# A nanobody interface on a DUF2141 protein

The surface covered by this nanobody, on the DUF2141 domain-containing protein of Putridiphycobacter roseus, consisted mostly of loops. It combined hydrophobic side chains, accessible backbone and an aspartate. All structures and binding outcomes described here were computed, and none was measured in a laboratory.

Target sequence: MSLSFGQLKGEIATDKRPLLQPFDFEIVGSKNAILVFNITVNEKGDVVTCELDKMATTGYSTPNMVKGKNKIKAELKFVADTMYPQFHRGTVTITVQKAD

Starting nanobody: QVQLQESGGGLVQAGGSLTLSCAVSGLTLSDYVMGWFRQAPGKEREFVAAILWASGSPYYTDSVKGRFTISRDNAKNTVFLQMNSLKPEDTAVYYCAALPKGVGRTITDPADYNYWGQGTQVTVSS

Predicted complex (target, then binder):
Amino acid sequence: MSLSFGQLKGEIATDKRPLLQPFDFEIVGSKNAILVFNITVNEKGDVVTCELDKMATTGYSTPNMVKGKNKIKAELKFVADTMYPQFHRGTVTITVQKAD
Amino acid sequence: QVQLQESGGGLVQAGGSLTLSCAVSGLTLSDYVMGWFRQAPGKEREFVAAILWASGSPYYTDSVKGRFTISRDNAKNTVFLQMNSLKPEDTAVYYCAALPKGVGRTITDPADYNYWGQGTQVTVSS
Repeated sequence: MSLSFGQLKGEIATDKRPLLQPFDFEIVGSKNAILVFNITVNEKGDVVTCELDKMATTGYSTPNMVKGKNKIKAELKFVADTMYPQFHRGTVTITVQKAD
Repeated sequence: QVQLQESGGGLVQAGGSLTLSCAVSGLTLSDYVMGWFRQAPGKEREFVAAILWASGSPYYTDSVKGRFTISRDNAKNTVFLQMNSLKPEDTAVYYCAALPKGVGRTITDPADYNYWGQGTQVTVSS
């Protein structure tokens, strides 16, 4: 039913900003990994910056990072509201499950 | 202890209007998102509109934008759905629902809503 919300941290989590649409924090990739991205969300709820946190990431590979970053920028949407900061910061954790 | 009661449904001709109401008791609504969902026969329950209670900020599914307006009355703990320019495809049971604000909660996902009304039928004839 509910997601583990260690996948979202930072100001976005502290302010309890809801998601606009469902987001799957798991992807299939080249090897098992835990990717942590630092994000900034604008007042429209769109992710406008997305950068890997190498210190927090395990199992990094360039293909996994690119796949995770693209998914976040394309699919992760938050509720828009002027009550949120114009540059609303947080982290997103993506779990990568190895395919063959 | 928590109750959500919808009213205002009925039969209306295409192009007509209806206003749905949902009276809420037992919740501190400033901590909630209030939503409207609908379910047509043989279909899954789908998101229609939501309002963040504290700010009054509304959200709509694409098919109702410009025709439906969600609003709330703080004094009456009541959320409204004004439905204009109704179409036969709007025919459904409409449900009021409450979502407690929290990390990872998705306003368009019925599974994230903790409290539900019993529904009110809206029928739009051609």

Residues are numbered sequentially along each chain, without an antibody numbering scheme. In the starting model, the binder's CDR2 lay against target V79, A80 and D81, while CDR3 followed target P18 to P22 and reached F5, L8 and A13. Each variant was made from the best design so far and compared with it.

## CDR2 and the target loop around V79

L52I/K101I changed binder L52, which rested against target V79 and D81, and binder K101 in CDR3, which grazed target K16. The variant was expected to roughly equal the starting design in binding and was not kept. I52 contacted target V79 and M83, and I101 lay against K16 and P18. The mutations may each have mattered little, or they may have offset one another.

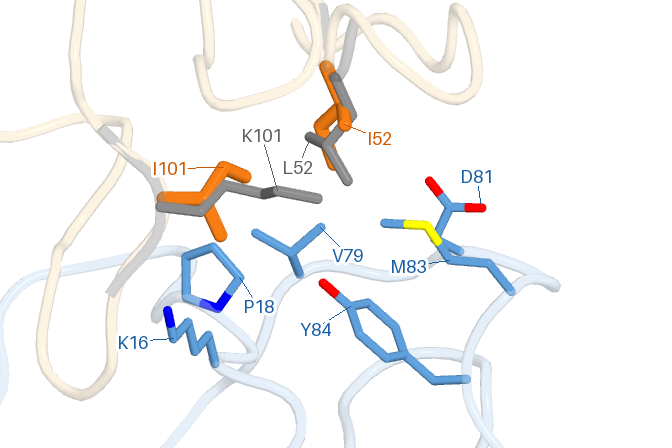
L52I/K101I, with old side chains in gray, new ones in orange and target residues, including K16, P18, V79 and M83, in blue. Here and below, any dashes link polar atoms that lie close in one sampled model; the discussion ignores those that don't recur across predictions.

L52I/Y59W paired the same mutation at position 52 with a larger ring at binder Y59, which touched target L20, V79 and A80 and hydrogen-bonded to the A80 backbone. So mutated, the binder was predicted to bind less strongly, and the pair was dropped. Both new residues kept the old neighbours, but the hydrogen bond was gone. The bulk of tryptophan was a possible cause, though L52I could also have contributed.

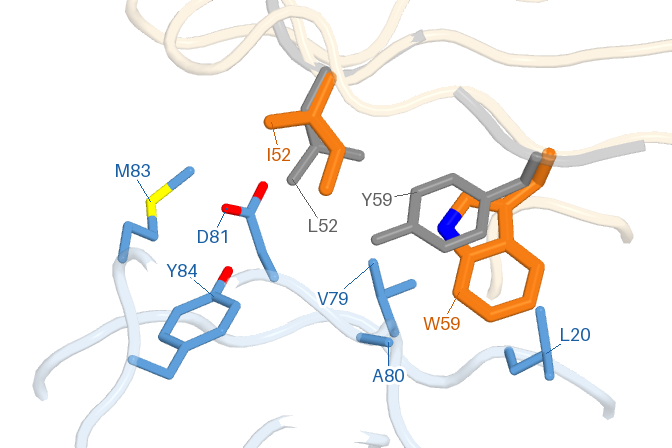
L52I/Y59W beside target L20, V79, A80 and D81.

## Both CDRs around target L20 and V79

I107G removed the side chain of binder I107, which sat against target P18, L20 and V79 while its backbone hydrogen-bonded to that of L19. The computed verdict was much worse binding, and I107 stayed. The variant could not be placed reliably on the target. Glycine probably both emptied a hydrophobic contact and loosened the paired backbone.

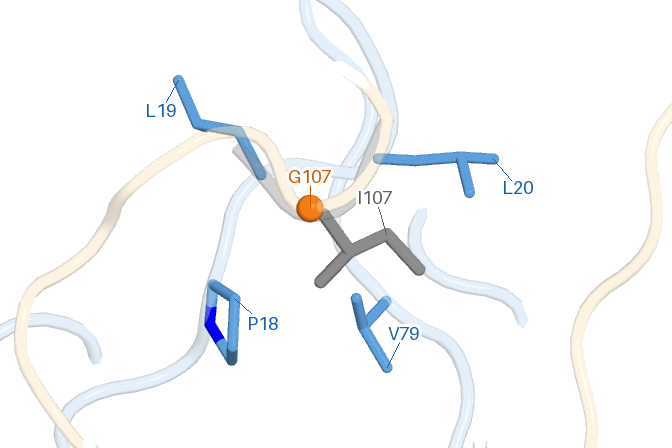
I107G laid onto the earlier design's pose, with target P18, L19, L20 and V79.

Y59V replaced the binder tyrosine that lay across target L20, V79 and A80 and bonded to the A80 backbone. Binding probably improved, according to the prediction, and this became the best design so far. V59 only brushed target L20, so the contacts did not explain the gain. The tyrosine's hydrogen bond was evidently dispensable, and a large ring may have fitted awkwardly here.

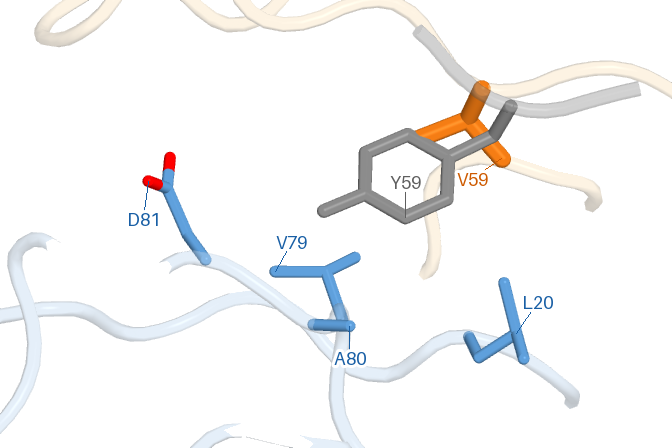
Y59V beside target L20, V79, A80 and D81.

## CDR3 along the target's N-terminal region

I107F/D109N altered binder I107, seated against target P18, L20 and V79, and binder D109, which touched target P22. Predicted affinity declined sharply, and neither mutation was kept. No dependable binding geometry emerged. The phenyl ring may have been too large for the site, but this variant could not separate its effect from the loss of charge at position 109.

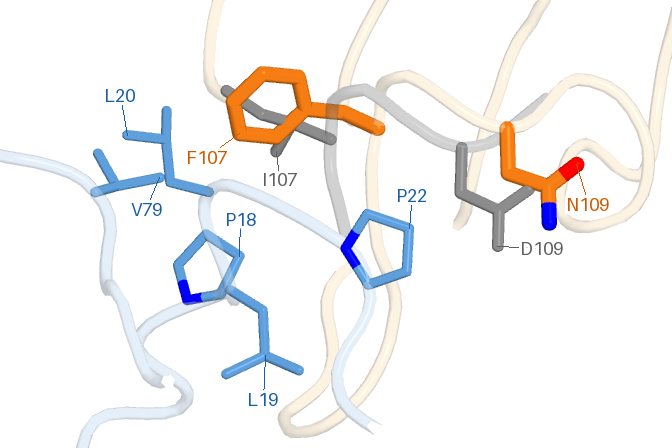
I107F/D109N with target P18, L19, L20, P22 and V79.

P100L changed a binder proline that had no consistent contact with the target. The variant was expected to surpass the best design so far in binding, and P100L was carried forward with Y59V. L100 made no lasting contact either, although binder S55 now touched target M83. Any benefit was probably indirect: proline restricts the backbone, and replacing it may have let CDR3 settle differently.

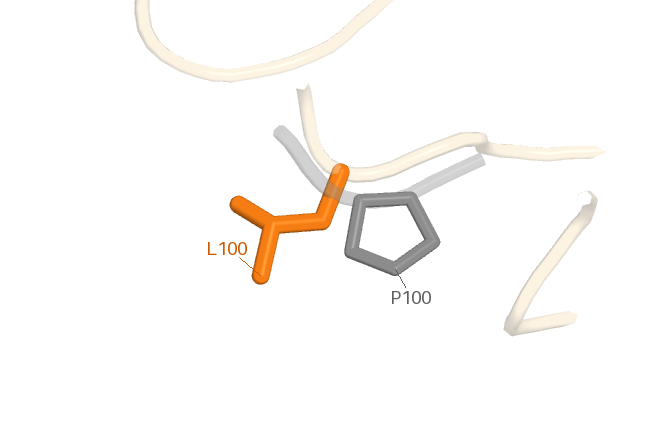
P100L, with no target residue near enough to be drawn.

V103T/T108A replaced binder V103, which contacted target L8 and A13, and binder T108, which hydrogen-bonded to the backbone of target L20. This binder was predicted to bind far less strongly and was set aside. T103 touched target F5, L8 and A13 and bonded to the A13 backbone. A108 merely skimmed L20, and binder I107 lost its contact with that residue. Either a hydroxyl in a hydrophobic patch or the looser hold on L20 could have been responsible.

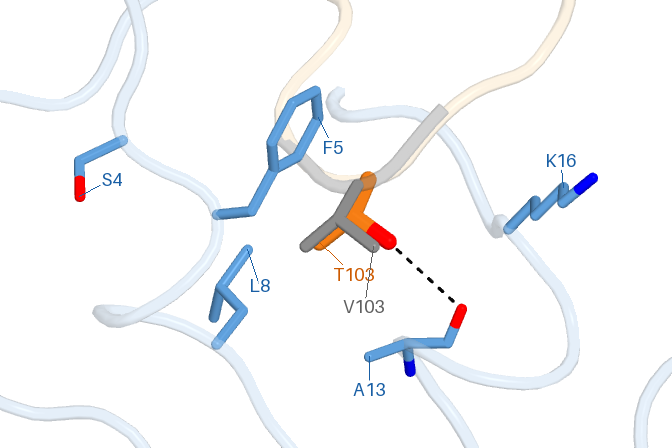
V103T among target F5, L8, A13 and K16.

G104V added a side chain at binder G104, which had only marginal contact with target L8 and L19. The modelled verdict was steady binding, so glycine was retained. V104 reached target S4, L8 and F25, while binder S55 lost touch with M83. The added hydrophobic contact may have been cancelled by small shifts elsewhere.

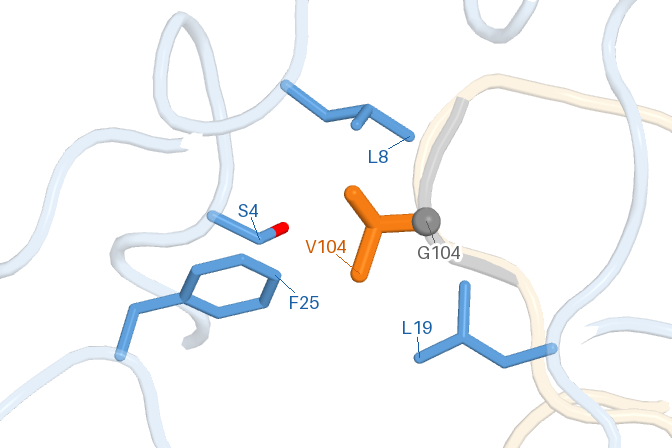
G104V with target S4, L8, L19 and F25.

T106S took a methyl group from binder T106, which lay against target L19, Q21 and P22. Predicted binding persisted essentially unchanged, and the mutation was not adopted. S106 still touched Q21 and P22 and hydrogen-bonded to the backbone of L20 and Q21, and binder D109 gained contact with P22. These gains may only have balanced the lost packing against L19, since new hydrogen bonds must replace existing ones to water.

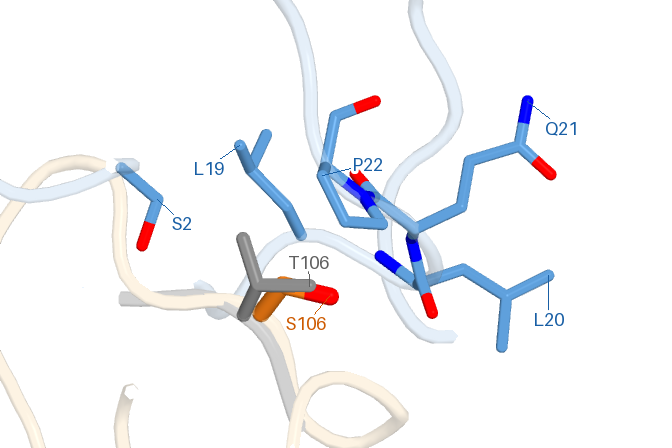
T106S beside target L19, L20, Q21 and P22.

## The surface spanning target P18 and V79

L52I/D112S changed binder L52, next to target V79 and D81, and binder D112, which had no persistent target contact. Computed affinity declined, and the pair was discarded. I52 kept V79 but not D81, and S112 remained unengaged. Elsewhere, binder V103 gained target F5 and binder S55 lost M83. Isoleucine's branching near the backbone may have fitted less well, but L52I had not been tested alone.

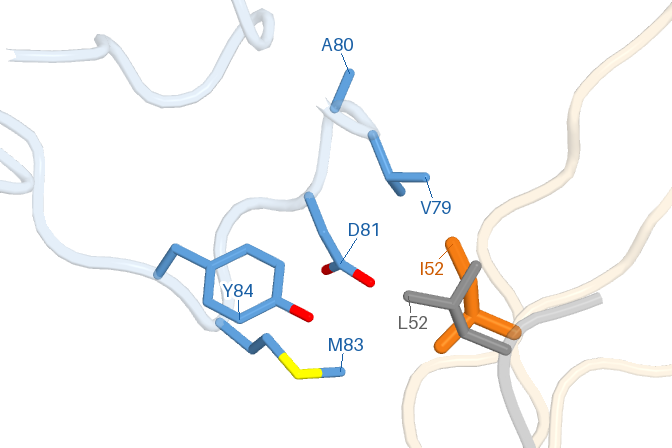
L52I beside target V79, D81 and M83.

K101L/T106V replaced binder K101, by then resting on target P18, and binder T106, against target L19, Q21 and P22. The variant was expected to outdo the best design so far in binding, and both mutations joined Y59V and P100L. L101 contacted target K16 as well as P18, and V106 kept the threonine's neighbours. Removing a positive charge near K16 and placing a methyl where a hydroxyl had been were both plausible benefits, but their shares were unknown.

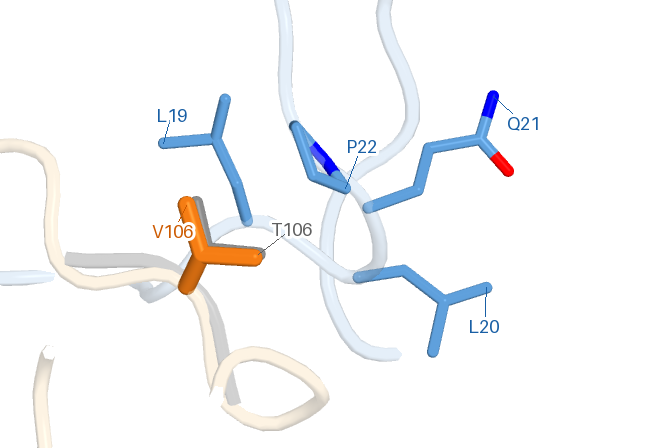
T106V with target L19, L20, Q21 and P22.

L101P/V103H altered binder L101, on target K16 and P18, and binder V103, on target F5 and A13. With these mutations the binder was predicted to bind much less strongly, and neither was kept. P101 scarcely reached K16 and H103 retained only A13, although binder L52 picked up target D81. Both mutated positions lost hydrophobic contact, and proline may also have distorted the loop.

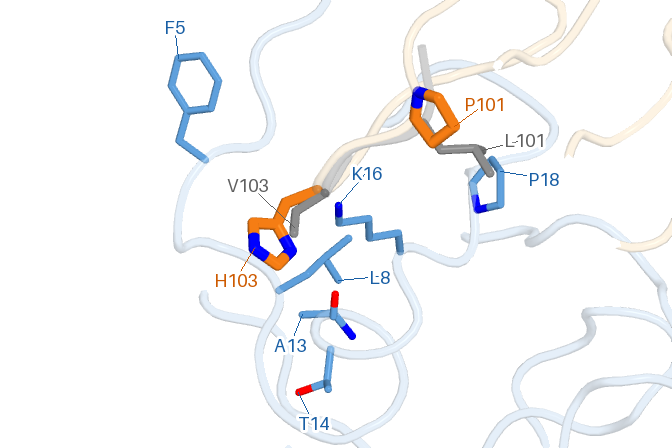
L101P/V103H with target F5, A13, K16 and P18.

R105K/I107V changed binder R105 and I107, which both hydrogen-bonded backbone to backbone with target L19; I107 also touched P18 and V79. The computed verdict was little change in binding, and the best design so far stood. The backbone bonds survived, V107 contacted target P18, L20 and V79, and binder V59 gained V79. These conservative swaps probably preserved what mattered, as backbone pairing does not directly involve the side chains.

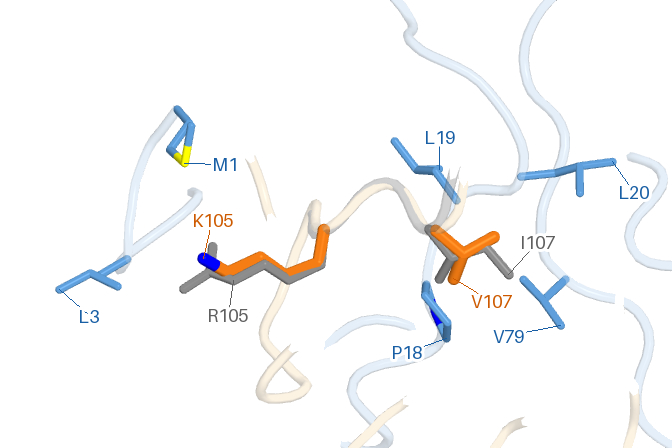
R105K/I107V near target P18, L19, L20 and V79.

L52W put an indole ring at binder L52, which leaned on target V79. In the prediction, binding probably deteriorated a great deal, and leucine stayed. No trustworthy placement of the binder was found, leaving no new contacts to read. Tryptophan was likely too large for the space beside V79.

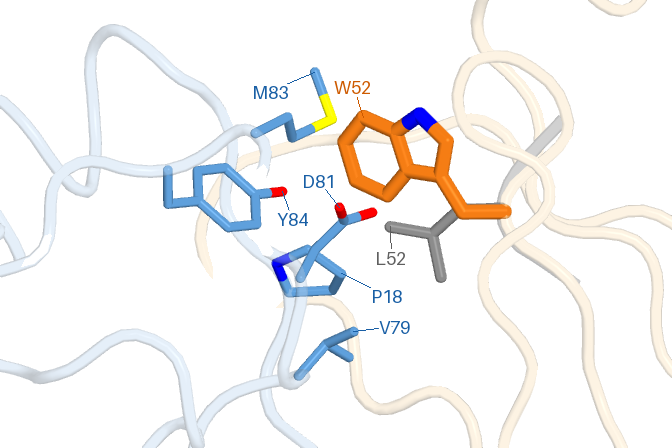
L52W with target P18, V79, D81, M83 and Y84.

## The CDR3 stretch beside target L19

G104Y introduced tyrosine at binder G104, which lightly touched target F5, L8 and L19. Modelled affinity declined, and the mutation was dropped. Y104 lay against target S4, Q7, L8 and F25, with hydrogen bonds to the backbone of G6, Q7 and L8 and to the Q7 side chain. These added contacts did not explain the result. Because valine had been tolerated, the cost may have come from accommodating the larger ring.

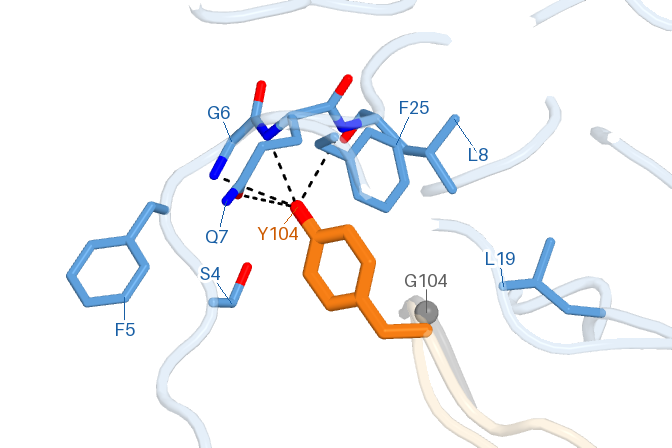
G104Y among target S4, G6, Q7, L8 and F25.

I107F, this time alone, enlarged the binder residue that touched target P18 and V79 and paired with the L19 backbone. The variant was expected to fall far short of the best design so far in binding and was not kept. As with I107F/D109N, its position on the target was uncertain. Phenylalanine was thus sufficient for a large predicted loss, probably because the ring crowded the site.

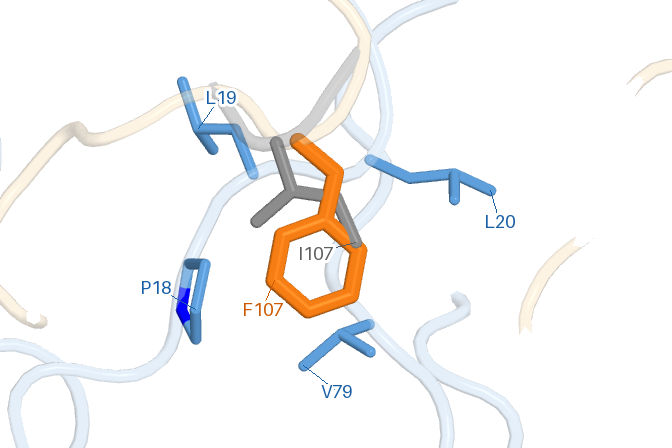
I107F beside target P18, L19, L20 and V79.

I107V shortened the same binder side chain, against target P18 and V79, by one carbon. This binder was predicted to bind about as strongly, so isoleucine remained. V107 kept the L19 backbone bond and touched P18, L20 and V79, and binder V59 again met target V79. Set beside glycine and phenylalanine, this suggested a site suited to a compact, branched aliphatic group.

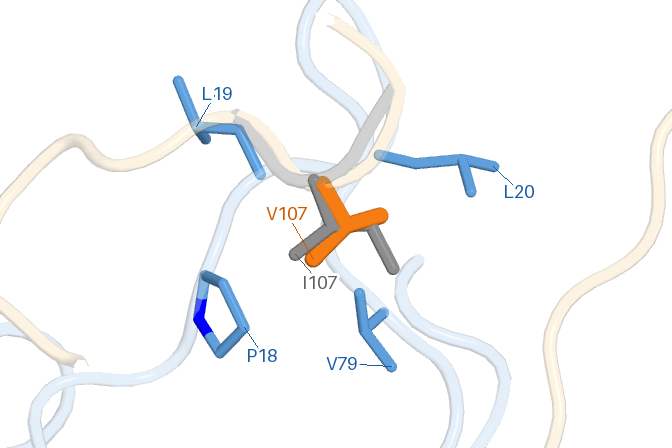
I107V beside target P18, L19, L20 and V79.

L101I/V106T changed binder L101, on target K16 and P18, and restored threonine at binder V106, on target L19, Q21 and P22. The predicted verdict was worse binding, and both mutations were rejected. I101 kept K16 but lost P18, T106 had the same neighbours as valine, and binder S55 lost target M83. The missing P18 contact, the returning hydroxyl or both could have accounted for this.

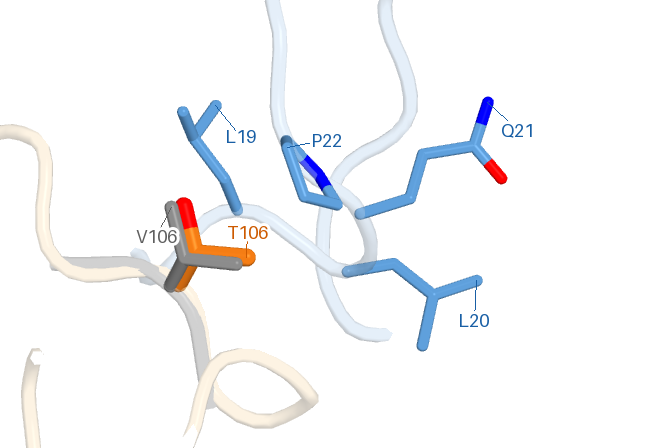
V106T with target L19, L20, Q21 and P22.

## CDR2 at target D81

S55V replaced binder S55, which hydrogen-bonded to target D81 and touched M83. Binding, as modelled, probably deteriorated, and serine was retained. V55 lay against D81 and M83 without the hydrogen bond. The likely cost was covering part of a carboxylate with a side chain that offered it no donor.

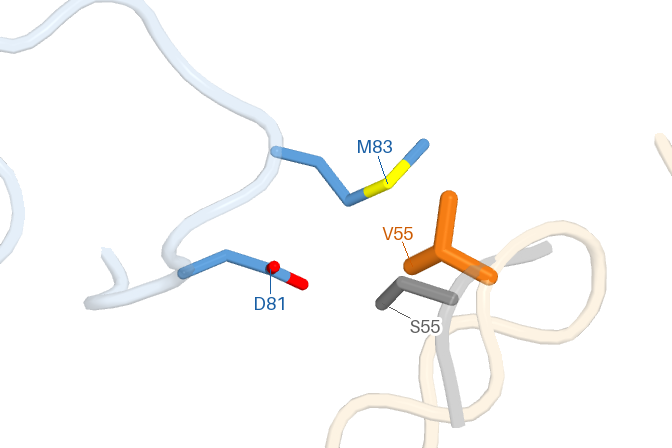
S55V beside target D81 and M83.

## The whole interface

The best design overall carried Y59V/P100L/K101L/T106V. It was predicted to bind far better than the starting nanobody, and its interface was modelled with confidence.

Final sequence: QVQLQESGGGLVQAGGSLTLSCAVSGLTLSDYVMGWFRQAPGKEREFVAAILWASGSPVYTDSVKGRFTISRDNAKNTVFLQMNSLKPEDTAVYYCAALLLGVGRVITDPADYNYWGQGTQVTVSS

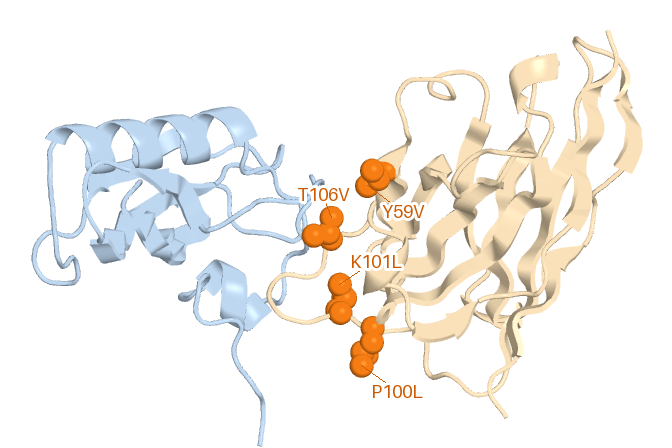
The final complex, with the target in pale blue, the binder in pale orange and side chains that differ from the start as orange spheres.

The predictions favored a CDR3 that paired its backbone with target L19 through binder positions 105 and 107. Position 107 needed isoleucine or valine against target P18 and V79. Around it, the favored design had aliphatic side chains: L101 against target K16 and P18, V103 against F5 and A13, and V106 against L19, Q21 and P22. Binder T108 supplied a hydrogen bond to the target L20 backbone. Support for the choices at 101, 103, 106 and 108 came from paired mutations, so each was less certain individually. Leucine was preferred to proline at binder position 100, apparently for an indirect reason.

In CDR2, the predictions favored keeping leucine at 52 against target V79 and using valine rather than an aromatic ring at 59. Small hydrogen-bond donors, binder S55 and S57, faced target D81, although only S55 was tested.

The mutations to avoid, by these predictions, were large aromatics at binder positions 52, 104 and 107, glycine at 107, and loss of the hydroxyl at 55. Extra contacts alone did not ensure better predicted binding on this surface, which favored modest hydrophobic side chains with polar groups placed at the target backbone and D81.